Q: What surface of the target, a phage tail tube protein from Actinomycetes, does this minibinder cover?

Target: MAAEAMDAYGTLLQRGSDSGTAYESVANVTSVSGPAIERETLETTVHRAPGTPDFGWRTFIGGLKDAGEISLDVNYTAEGHNALYEDFEDGAPRPYRMVLPDPERTTWEFNLILTGFECEFPYDDKASGTLSFKVSGKPHIGTMEPEPDQG

Starting design: GWNARSRYIKSKDENGDKIVILEIITTSPEGKEYKSIVKPLKKGKKITYQDSRDIIDKVIKNIEKGEEEKKDTLGDLEFVYKPLPPN

The two are predicted to dock like this:
Amino acid sequence: MAAEAMDAYGTLLQRGSDSGTAYESVANVTSVSGPAIERETLETTVHRAPGTPDFGWRTFIGGLKDAGEISLDVNYTAEGHNALYEDFEDGAPRPYRMVLPDPERTTWEFNLILTGFECEFPYDDKASGTLSFKVSGKPHIGTMEPEPDQG
Amino acid sequence: GWNARSRYIKSKDENGDKIVILEIITTSPEGKEYKSIVKPLKKGKKITYQDSRDIIDKVIKNIEKGEEEKKDTLGDLEFVYKPLPPN
């Protein structure tokens, strides 16, 4: 992948409100791994007569897609930590959004289940840690582009 | 200095009700590790960011006083810590 995809500095992890109308930042992301979209294949191989199409070959169709997991290295605030605790305890999918710092302001919106919640507490520094999420459903990718004057 | 890392673990209490516990590994400057388990004492008690920091501090202070294994409380949270076995 391109080096730009590995530069997570400046990425915000935002949690969707219960009303579904707003997002709040819950952590500053320092590194991102995932999501990785995969699709199952289902074998459809049948006996075929010699000389027909696909004779001697296995055949397949596409099955369900799975967006996989996301792993984030983050710096916590106390309020962000406590919000993430609620999601970990609840265990239900919740809307989240990542806002990337690229020039096009790429956004990733998805429903995430918080499955791993780890913290590191250095003694004179802010807490950091690792969040693991399972993606539930289809990710939606967008951008924020300021429109120039289109007179 | 001292370091601590923690993770939240979904568990069940004695009545089978879902709870979240916190596992903390605290490492001394000499590299000795201690494991703490934090459990809520009341239904609905949350383990906040500040609770986590306060428990880590209390565990470190107790170890520095020579109490290398103890069951203790912070408000409505119970925590038990002990040295990890060598390995």
């Amino acid at each position: 992948m391109a080096a730009e995809a590995m530069d997570a500095y400046g990425t915000l992890l935002q949690r969707g409100s219960d009303s579904g109308t707003a997002y709040e930042s819950v952590a500053n992301v320092t590194s991102v791994s995932g999501p990785a979209i995969e699709r199952e294949t289902l074998e459809t191989t049948v006996h075929r007569a010699p000389g027909t199409p696909d004779f001697g070959w296995r055949t397949f169709i596409g099955g369900l897609k799975d967006a996989g997991e996301i792993s984030l290295d983050v710096n916590y605030t106390a309020e962000g930590h406590n919000a993430l605790y609620e999601d970990f305890e609840d265990g239900a999918p919740r809307p989240y959004r990542m806002v990337l710092p690229d020039p096009e302001r790429t956004t990733w919106e998805f429903n995430l289940i918080l499955t791993g919640f780890e913290c590191e507490f250095p003694y004179d520094d802010k807490a950091s840690g690792t969040l693991s999420f399972k993606v539930s459903g289809k990710p939606h990718i967008g951008t924020m582009e300021p429109e120039p004057d289109q007179g | 200095g001292w370091n601590a890392r923690s993770r939240y673990i979904k568990s069940k209490d004695e009545n089978g009700d879902k709870i979240v516990i916190l596992e903390i590994i605290t490492t001394s400057p000499e590299g000795k590790e201690y494991k703490s388990i934090v459990k809520p004492l009341k239904k609905g008690k949350k383990i906040t960011y500040q609770d986590s920091r306060d428990i880590i501090d209390k565990v470190i202070k107790n170890i520095e006083k020579g109490e290398e294994e103890k069951k203790d409380t912070l408000g409505d949270l119970e925590f038990v810590y002990k040295p990890l076995p060598p390995n």

A: It covers an exposed strand, Phe117 to Pro122, a neighbouring helical stretch bearing His81, Asn82, Tyr85, Glu86, Phe88 and Glu89, and nearby loop residues. The binder's first strand pairs with the target's strand, while its second strand, a loop and a helix lie against the surrounding side chains. All structures and binding outcomes here are computed predictions, not measurements.

Q: The first round changes the binder's glycine 1 to serine and lysine 46 to arginine, both in loops. What happens?

A: The variant is expected to be a weaker binder than the starting design. Gly1 has no steady contact, whereas Lys46 lies against the target's Tyr85 and forms salt bridges with Glu86 and Glu89. Arginine keeps the charge, but the variant has no reliable pose to explain the loss.

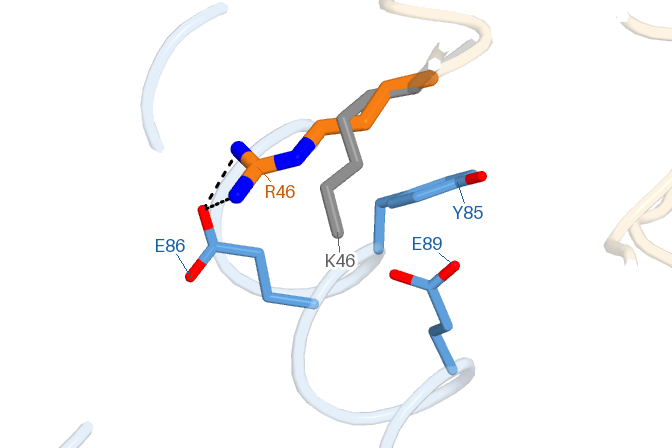
Lysine 46 to arginine near the target's Tyr85, Glu86 and Glu89, with the old side chain gray, the new one orange and target residues blue. Each close-up shows one of several predicted models, with close polar atoms joined by dashes; only those that persist from model to model count as bonds in the text.

Q: What about lysine 10 to alanine in the first strand, with arginine 53 to proline in the helix?

A: Expect a much weaker binder, with no dependable pose. Lys10 touches the target's Phe88 and hydrogen bonds to its backbone, and Arg53 rests on the target's Phe121. Alanine lacks lysine's reach and proline tends to disrupt helices, so either could be responsible.

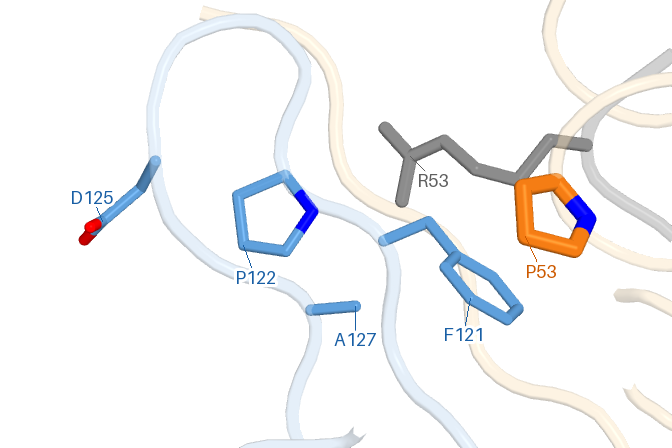
Arginine 53 to proline, with the target's Phe121, Pro122, Asp125 and Ala127.

Q: And lysine 46 to arginine with arginine 53 to histidine?

A: This is predicted to bind more weakly, and its placement is uncertain. Histidine may not replace the long arginine chain against the target's Phe121, but the change at 46 could also contribute.

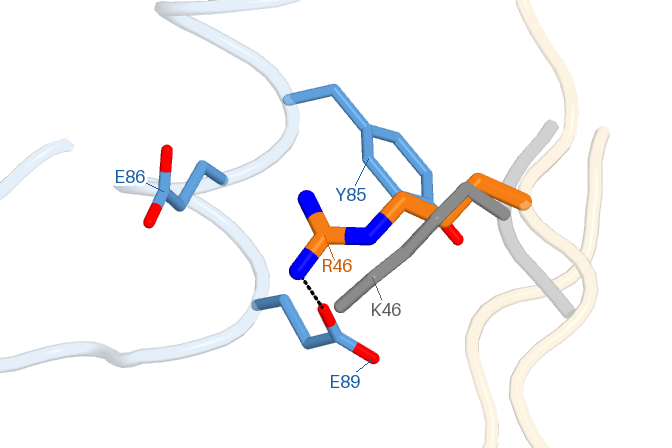
Lysine 46 to arginine, beside the target's Tyr85, Glu86 and Glu89.

Q: How does lysine 10 to phenylalanine fare with arginine 53 to glutamate?

A: A far weaker binder is expected, again without a trustworthy pose. A phenylalanine side chain cannot hydrogen bond to the backbone of the target's Phe88, and glutamate brings negative charge to an already acidic surface. Both are plausible costs.

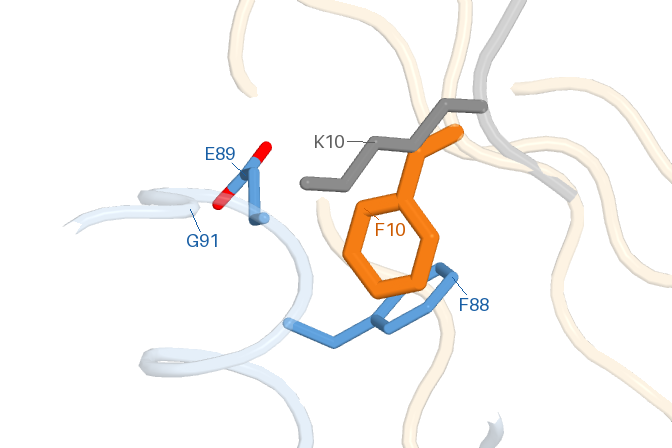
Lysine 10 to phenylalanine, laid onto the earlier design's pose, near the target's Phe88, Glu89 and Gly91.

Q: Next come tyrosine 8 to arginine in the first strand and tyrosine 49 to alanine in the helix.

A: Predicted binding falls sharply. Tyr8 nestles among the target's His81, Tyr85, Phe88 and Phe117 and hydrogen bonds to His81. Tyr49 covers the target's Ala78, His81, Phe121 and Ala127. No convincing pose emerges, probably because so much aromatic packing is removed at once.

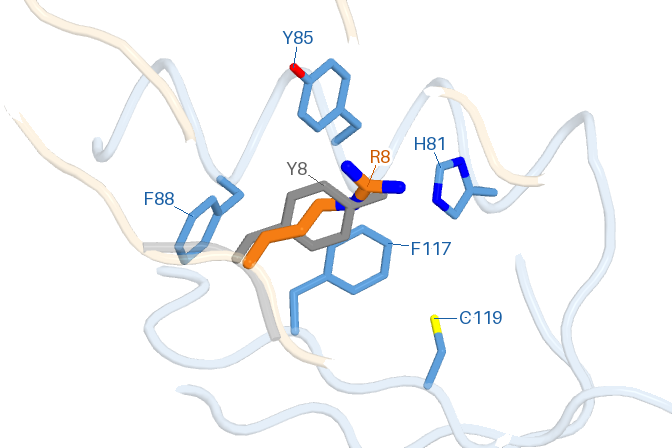
Tyrosine 8 to arginine, among the target's His81, Tyr85, Phe88 and Phe117.

Q: What about lysine 45 to alanine in the loop and isoleucine 56 to alanine in the helix?

A: The design is expected to bind about as well as before. Position 45 only grazes the target's Tyr85 either way, and Ala56 still meets the target's Phe121. The binder's Ala4 gains packing on that ring while Tyr49 loses it, and the loop's hold on the target's Tyr85 and Glu86 loosens. The starting design remains the best design so far.

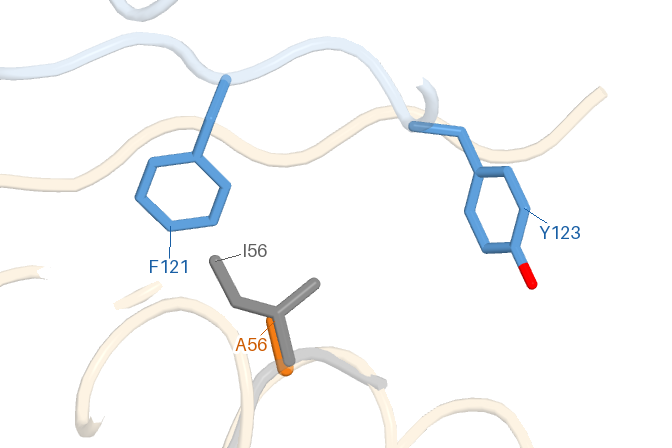
Isoleucine 56 to alanine, near the target's Phe121 and Tyr123.

Q: And glycine 1 to serine with leucine 22 to glutamate in the second strand?

A: This one is expected to be a stronger binder, and both changes are carried forward. Ser1 makes no steady contact, and Glu22 just brushes the target's Phe121, which Leu22 does not steadily reach. The binder's Arg5 gains packing on the target's Glu120, while Tyr8 loses packing on His81. These small shifts do not clearly explain the gain.

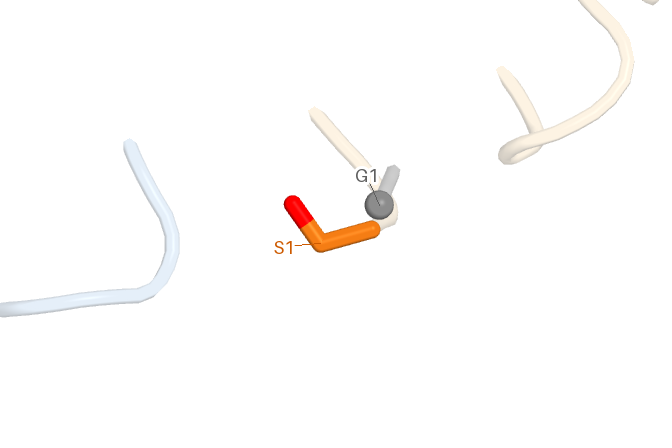
Glycine 1 to serine, with no target residue close enough to be drawn.

Q: On that new design, what do alanine 4 to tyrosine in the first strand and arginine 53 to asparagine do?

A: They are expected to make a much weaker binder, with no settled pose. Ala4 pairs with the target's Phe121 through its backbone. In the best design so far, Arg53 lies on that ring and also hydrogen bonds to the backbone of the target's Pro122 and Asp125. Asparagine is probably too short to do the same, and tyrosine may crowd the strand.

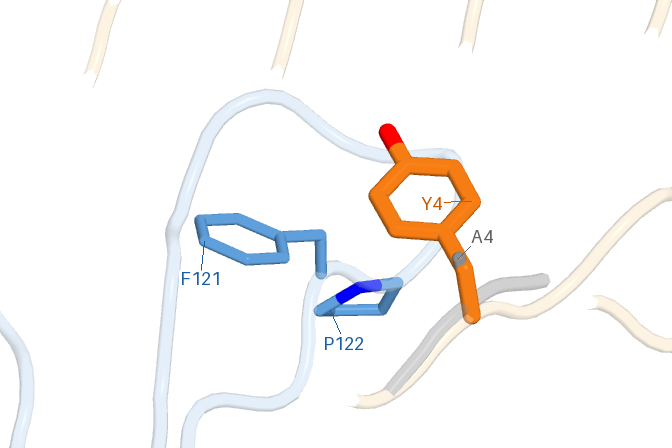
Alanine 4 to tyrosine, beside the target's Phe121 and Pro122.

Q: How about arginine 5 to glycine and tyrosine 8 to serine, both in the first strand?

A: A large drop in binding is predicted, and the variant cannot be placed reliably. Glycine has no side chain to replace Arg5 against the target's Glu120, and may loosen the strand. Serine keeps a hydroxyl but lacks the ring that meets the target's Tyr85, Phe88 and Phe117.

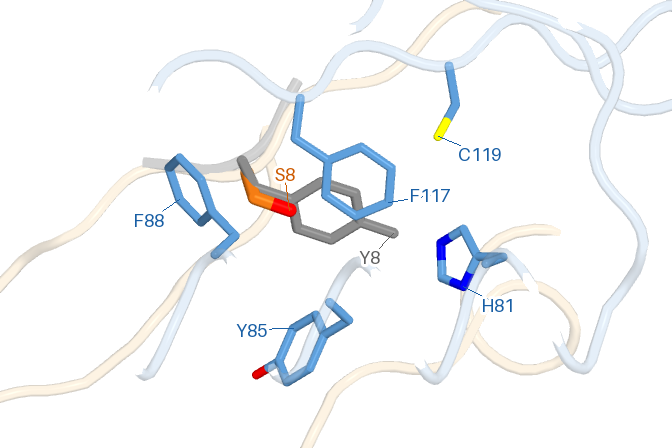
Tyrosine 8 to serine, laid onto the earlier design's pose, among the target's His81, Tyr85, Phe88 and Phe117.

Q: What follows from serine 36 to alanine in the third strand and threonine 48 to leucine in the loop?

A: A much stronger binder is expected, so both changes join the best design so far. Position 36 has no steady target contact before or after. Thr48 touches the target's Asn82, while Leu48 reaches Tyr85 as well. The binder's Tyr8 regains packing on the target's His81, though Ile47 loses packing on Tyr85 and Tyr49 loses its backbone hydrogen bond to His81. Leucine's longer nonpolar chain against an aromatic ring is a likely explanation, but Ala36 may contribute.

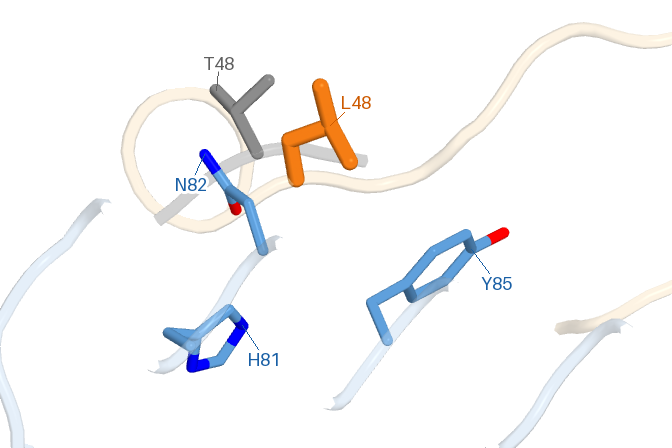
Threonine 48 to leucine, by the target's His81, Asn82 and Tyr85.

Q: And isoleucine 9 to threonine in the first strand, with tyrosine 49 to histidine?

A: The expectation is a weaker binder. Either residue at 9 only skims the target's Phe88. His49 keeps the contacts with the target's Ala78, His81 and Asn82, but no longer reaches Phe121 or Ala127, suggesting that the smaller ring cannot span the patch.

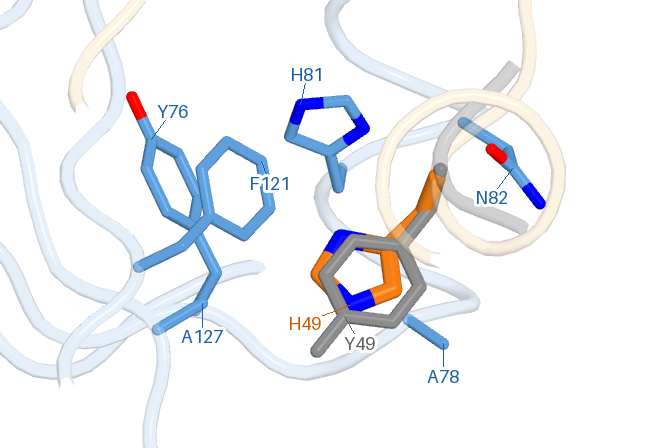
Tyrosine 49 to histidine, with the target's Ala78, His81, Asn82, Phe121 and Ala127.

Q: What about lysine 46 to arginine with leucine 48 to phenylalanine?

A: That pair is expected to bind far more weakly. Arg46 keeps the salt bridges to the target's Glu86 and Glu89, Phe48 still meets Asn82 and Tyr85, and the binder's Tyr49 regains its backbone hydrogen bond to His81. The contacts do not account for the loss.

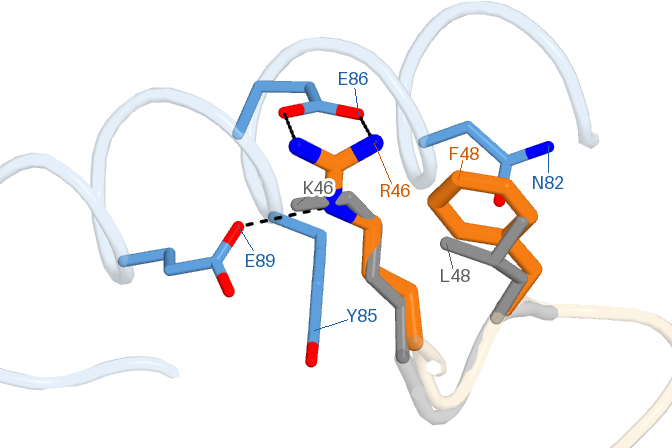
Lysine 46 to arginine and leucine 48 to phenylalanine, against the target's Asn82, Tyr85, Glu86 and Glu89.

Q: In the same loop, how do lysine 46 to glutamate and isoleucine 47 to valine fare?

A: The result is expected to be a much weaker binder. Glu46 still touches the target's Tyr85, but the salt bridges vanish and its negative charge sits close to Glu89, where repulsion is likely. Val47 lacks the backbone hydrogen bond from Ile47 to the target's Tyr85, and makes only glancing contact with it and His81.

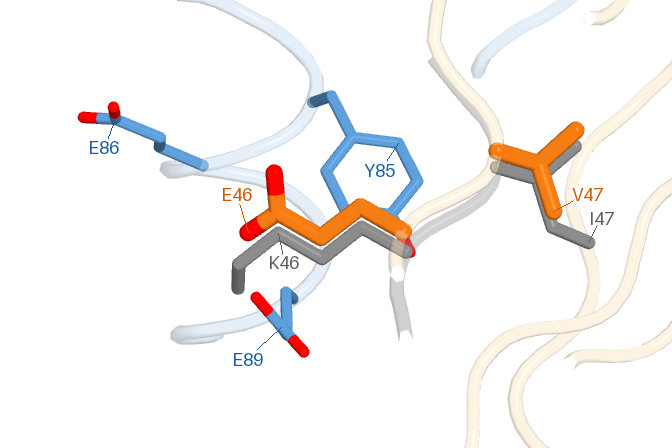
Lysine 46 to glutamate and isoleucine 47 to valine, near the target's Tyr85, Glu86 and Glu89.

Q: And lysine 46 to arginine with leucine 48 to lysine?

A: Binding is predicted to be far weaker. Arg46 retains the salt bridges and adds packing on the target's Glu89, but Lys48 keeps only Asn82 and loses Tyr85. The binder's Ile47 picks up packing on that tyrosine, while Tyr8 loses packing on the target's His81. Losing leucine's nonpolar fit may matter, though every variant with Arg46 also comes out weaker in the predictions.

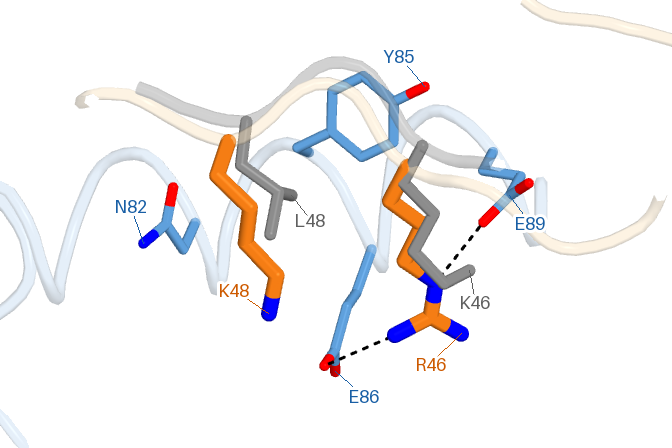
Lysine 46 to arginine and leucine 48 to lysine, with the target's Asn82, Tyr85, Glu86 and Glu89.

Q: What about leucine 48 to isoleucine, with isoleucine 60 to valine in the helix?

A: A much weaker binder is expected. Position 60 has no steady target contact either way. Ile48 touches the target's Asn82 but misses Tyr85, and the binder's Lys46 loses its packing on Glu86 and its salt bridge to Glu89. Isoleucine branches closer to the backbone than leucine, so shape may matter here, although Val60 could affect the binder's own fold.

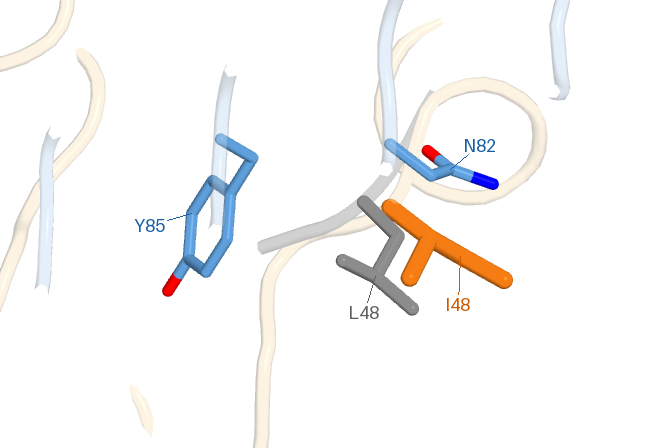
Leucine 48 to isoleucine, beside the target's Asn82 and Tyr85.

Q: And alanine 4 to phenylalanine with isoleucine 56 to valine?

A: These are predicted to weaken binding greatly. Phe4 keeps the backbone pairing with the target's Phe121 and adds packing on it, but Val56 loses that ring and the binder's Leu48 loses the target's Tyr85. Since alanine at 56 is tolerated earlier, a shorter side chain there is a doubtful explanation. The bulk at 4 may be shifting the binder.

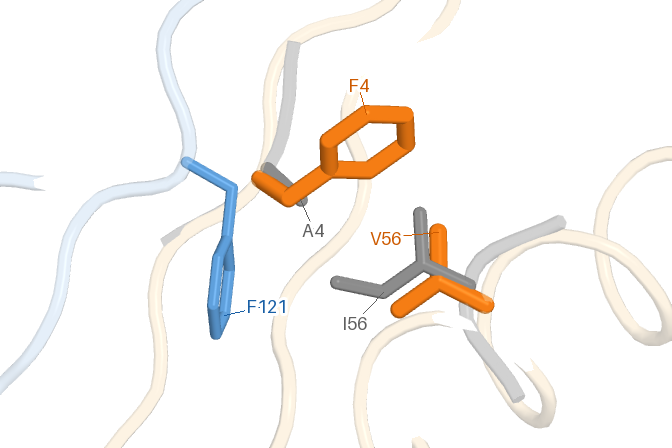
Alanine 4 to phenylalanine and isoleucine 56 to valine, around the target's Phe121.

Q: Which design comes out best overall?

A: The one combining glycine 1 to serine, leucine 22 to glutamate, serine 36 to alanine and threonine 48 to leucine. It is expected to be a much stronger binder than the starting design, and its interface is modelled with confidence.

Final design: SWNARSRYIKSKDENGDKIVIEEIITTSPEGKEYKAIVKPLKKGKKILYQDSRDIIDKVIKNIEKGEEEKKDTLGDLEFVYKPLPPN

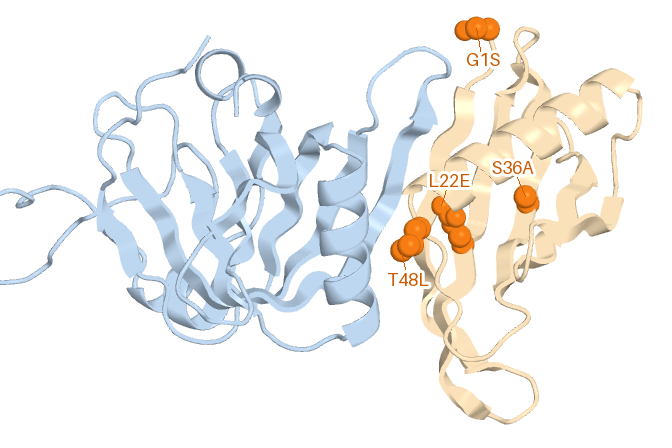
The whole final complex, with the target pale blue, the binder pale orange and side chains that differ from the start as orange spheres.

Q: What does this target want from a binder?

A: The predictions favor a strand whose backbone, at binder positions 4, 6 and 8, pairs with the target's Phe121, Cys119 and Phe117. They favor tyrosines at 8 and 49 to cover the aromatic surface, with Lys10 and Val20 by the target's Phe88. In the binder's loop, they favor lysine at 46 for the target's Glu86 and Glu89, and leucine at 48 for Asn82 and Tyr85. In its helix, they favor arginine at 53, long enough to lie on the target's Phe121 and reach the backbone beyond.

They disfavor large rings at binder position 4, giving up either tyrosine, replacing Arg53, glutamate or even arginine at 46, and phenylalanine, lysine or isoleucine at 48. Because every round pairs its changes, each preference is an inference about a residue that is never changed alone.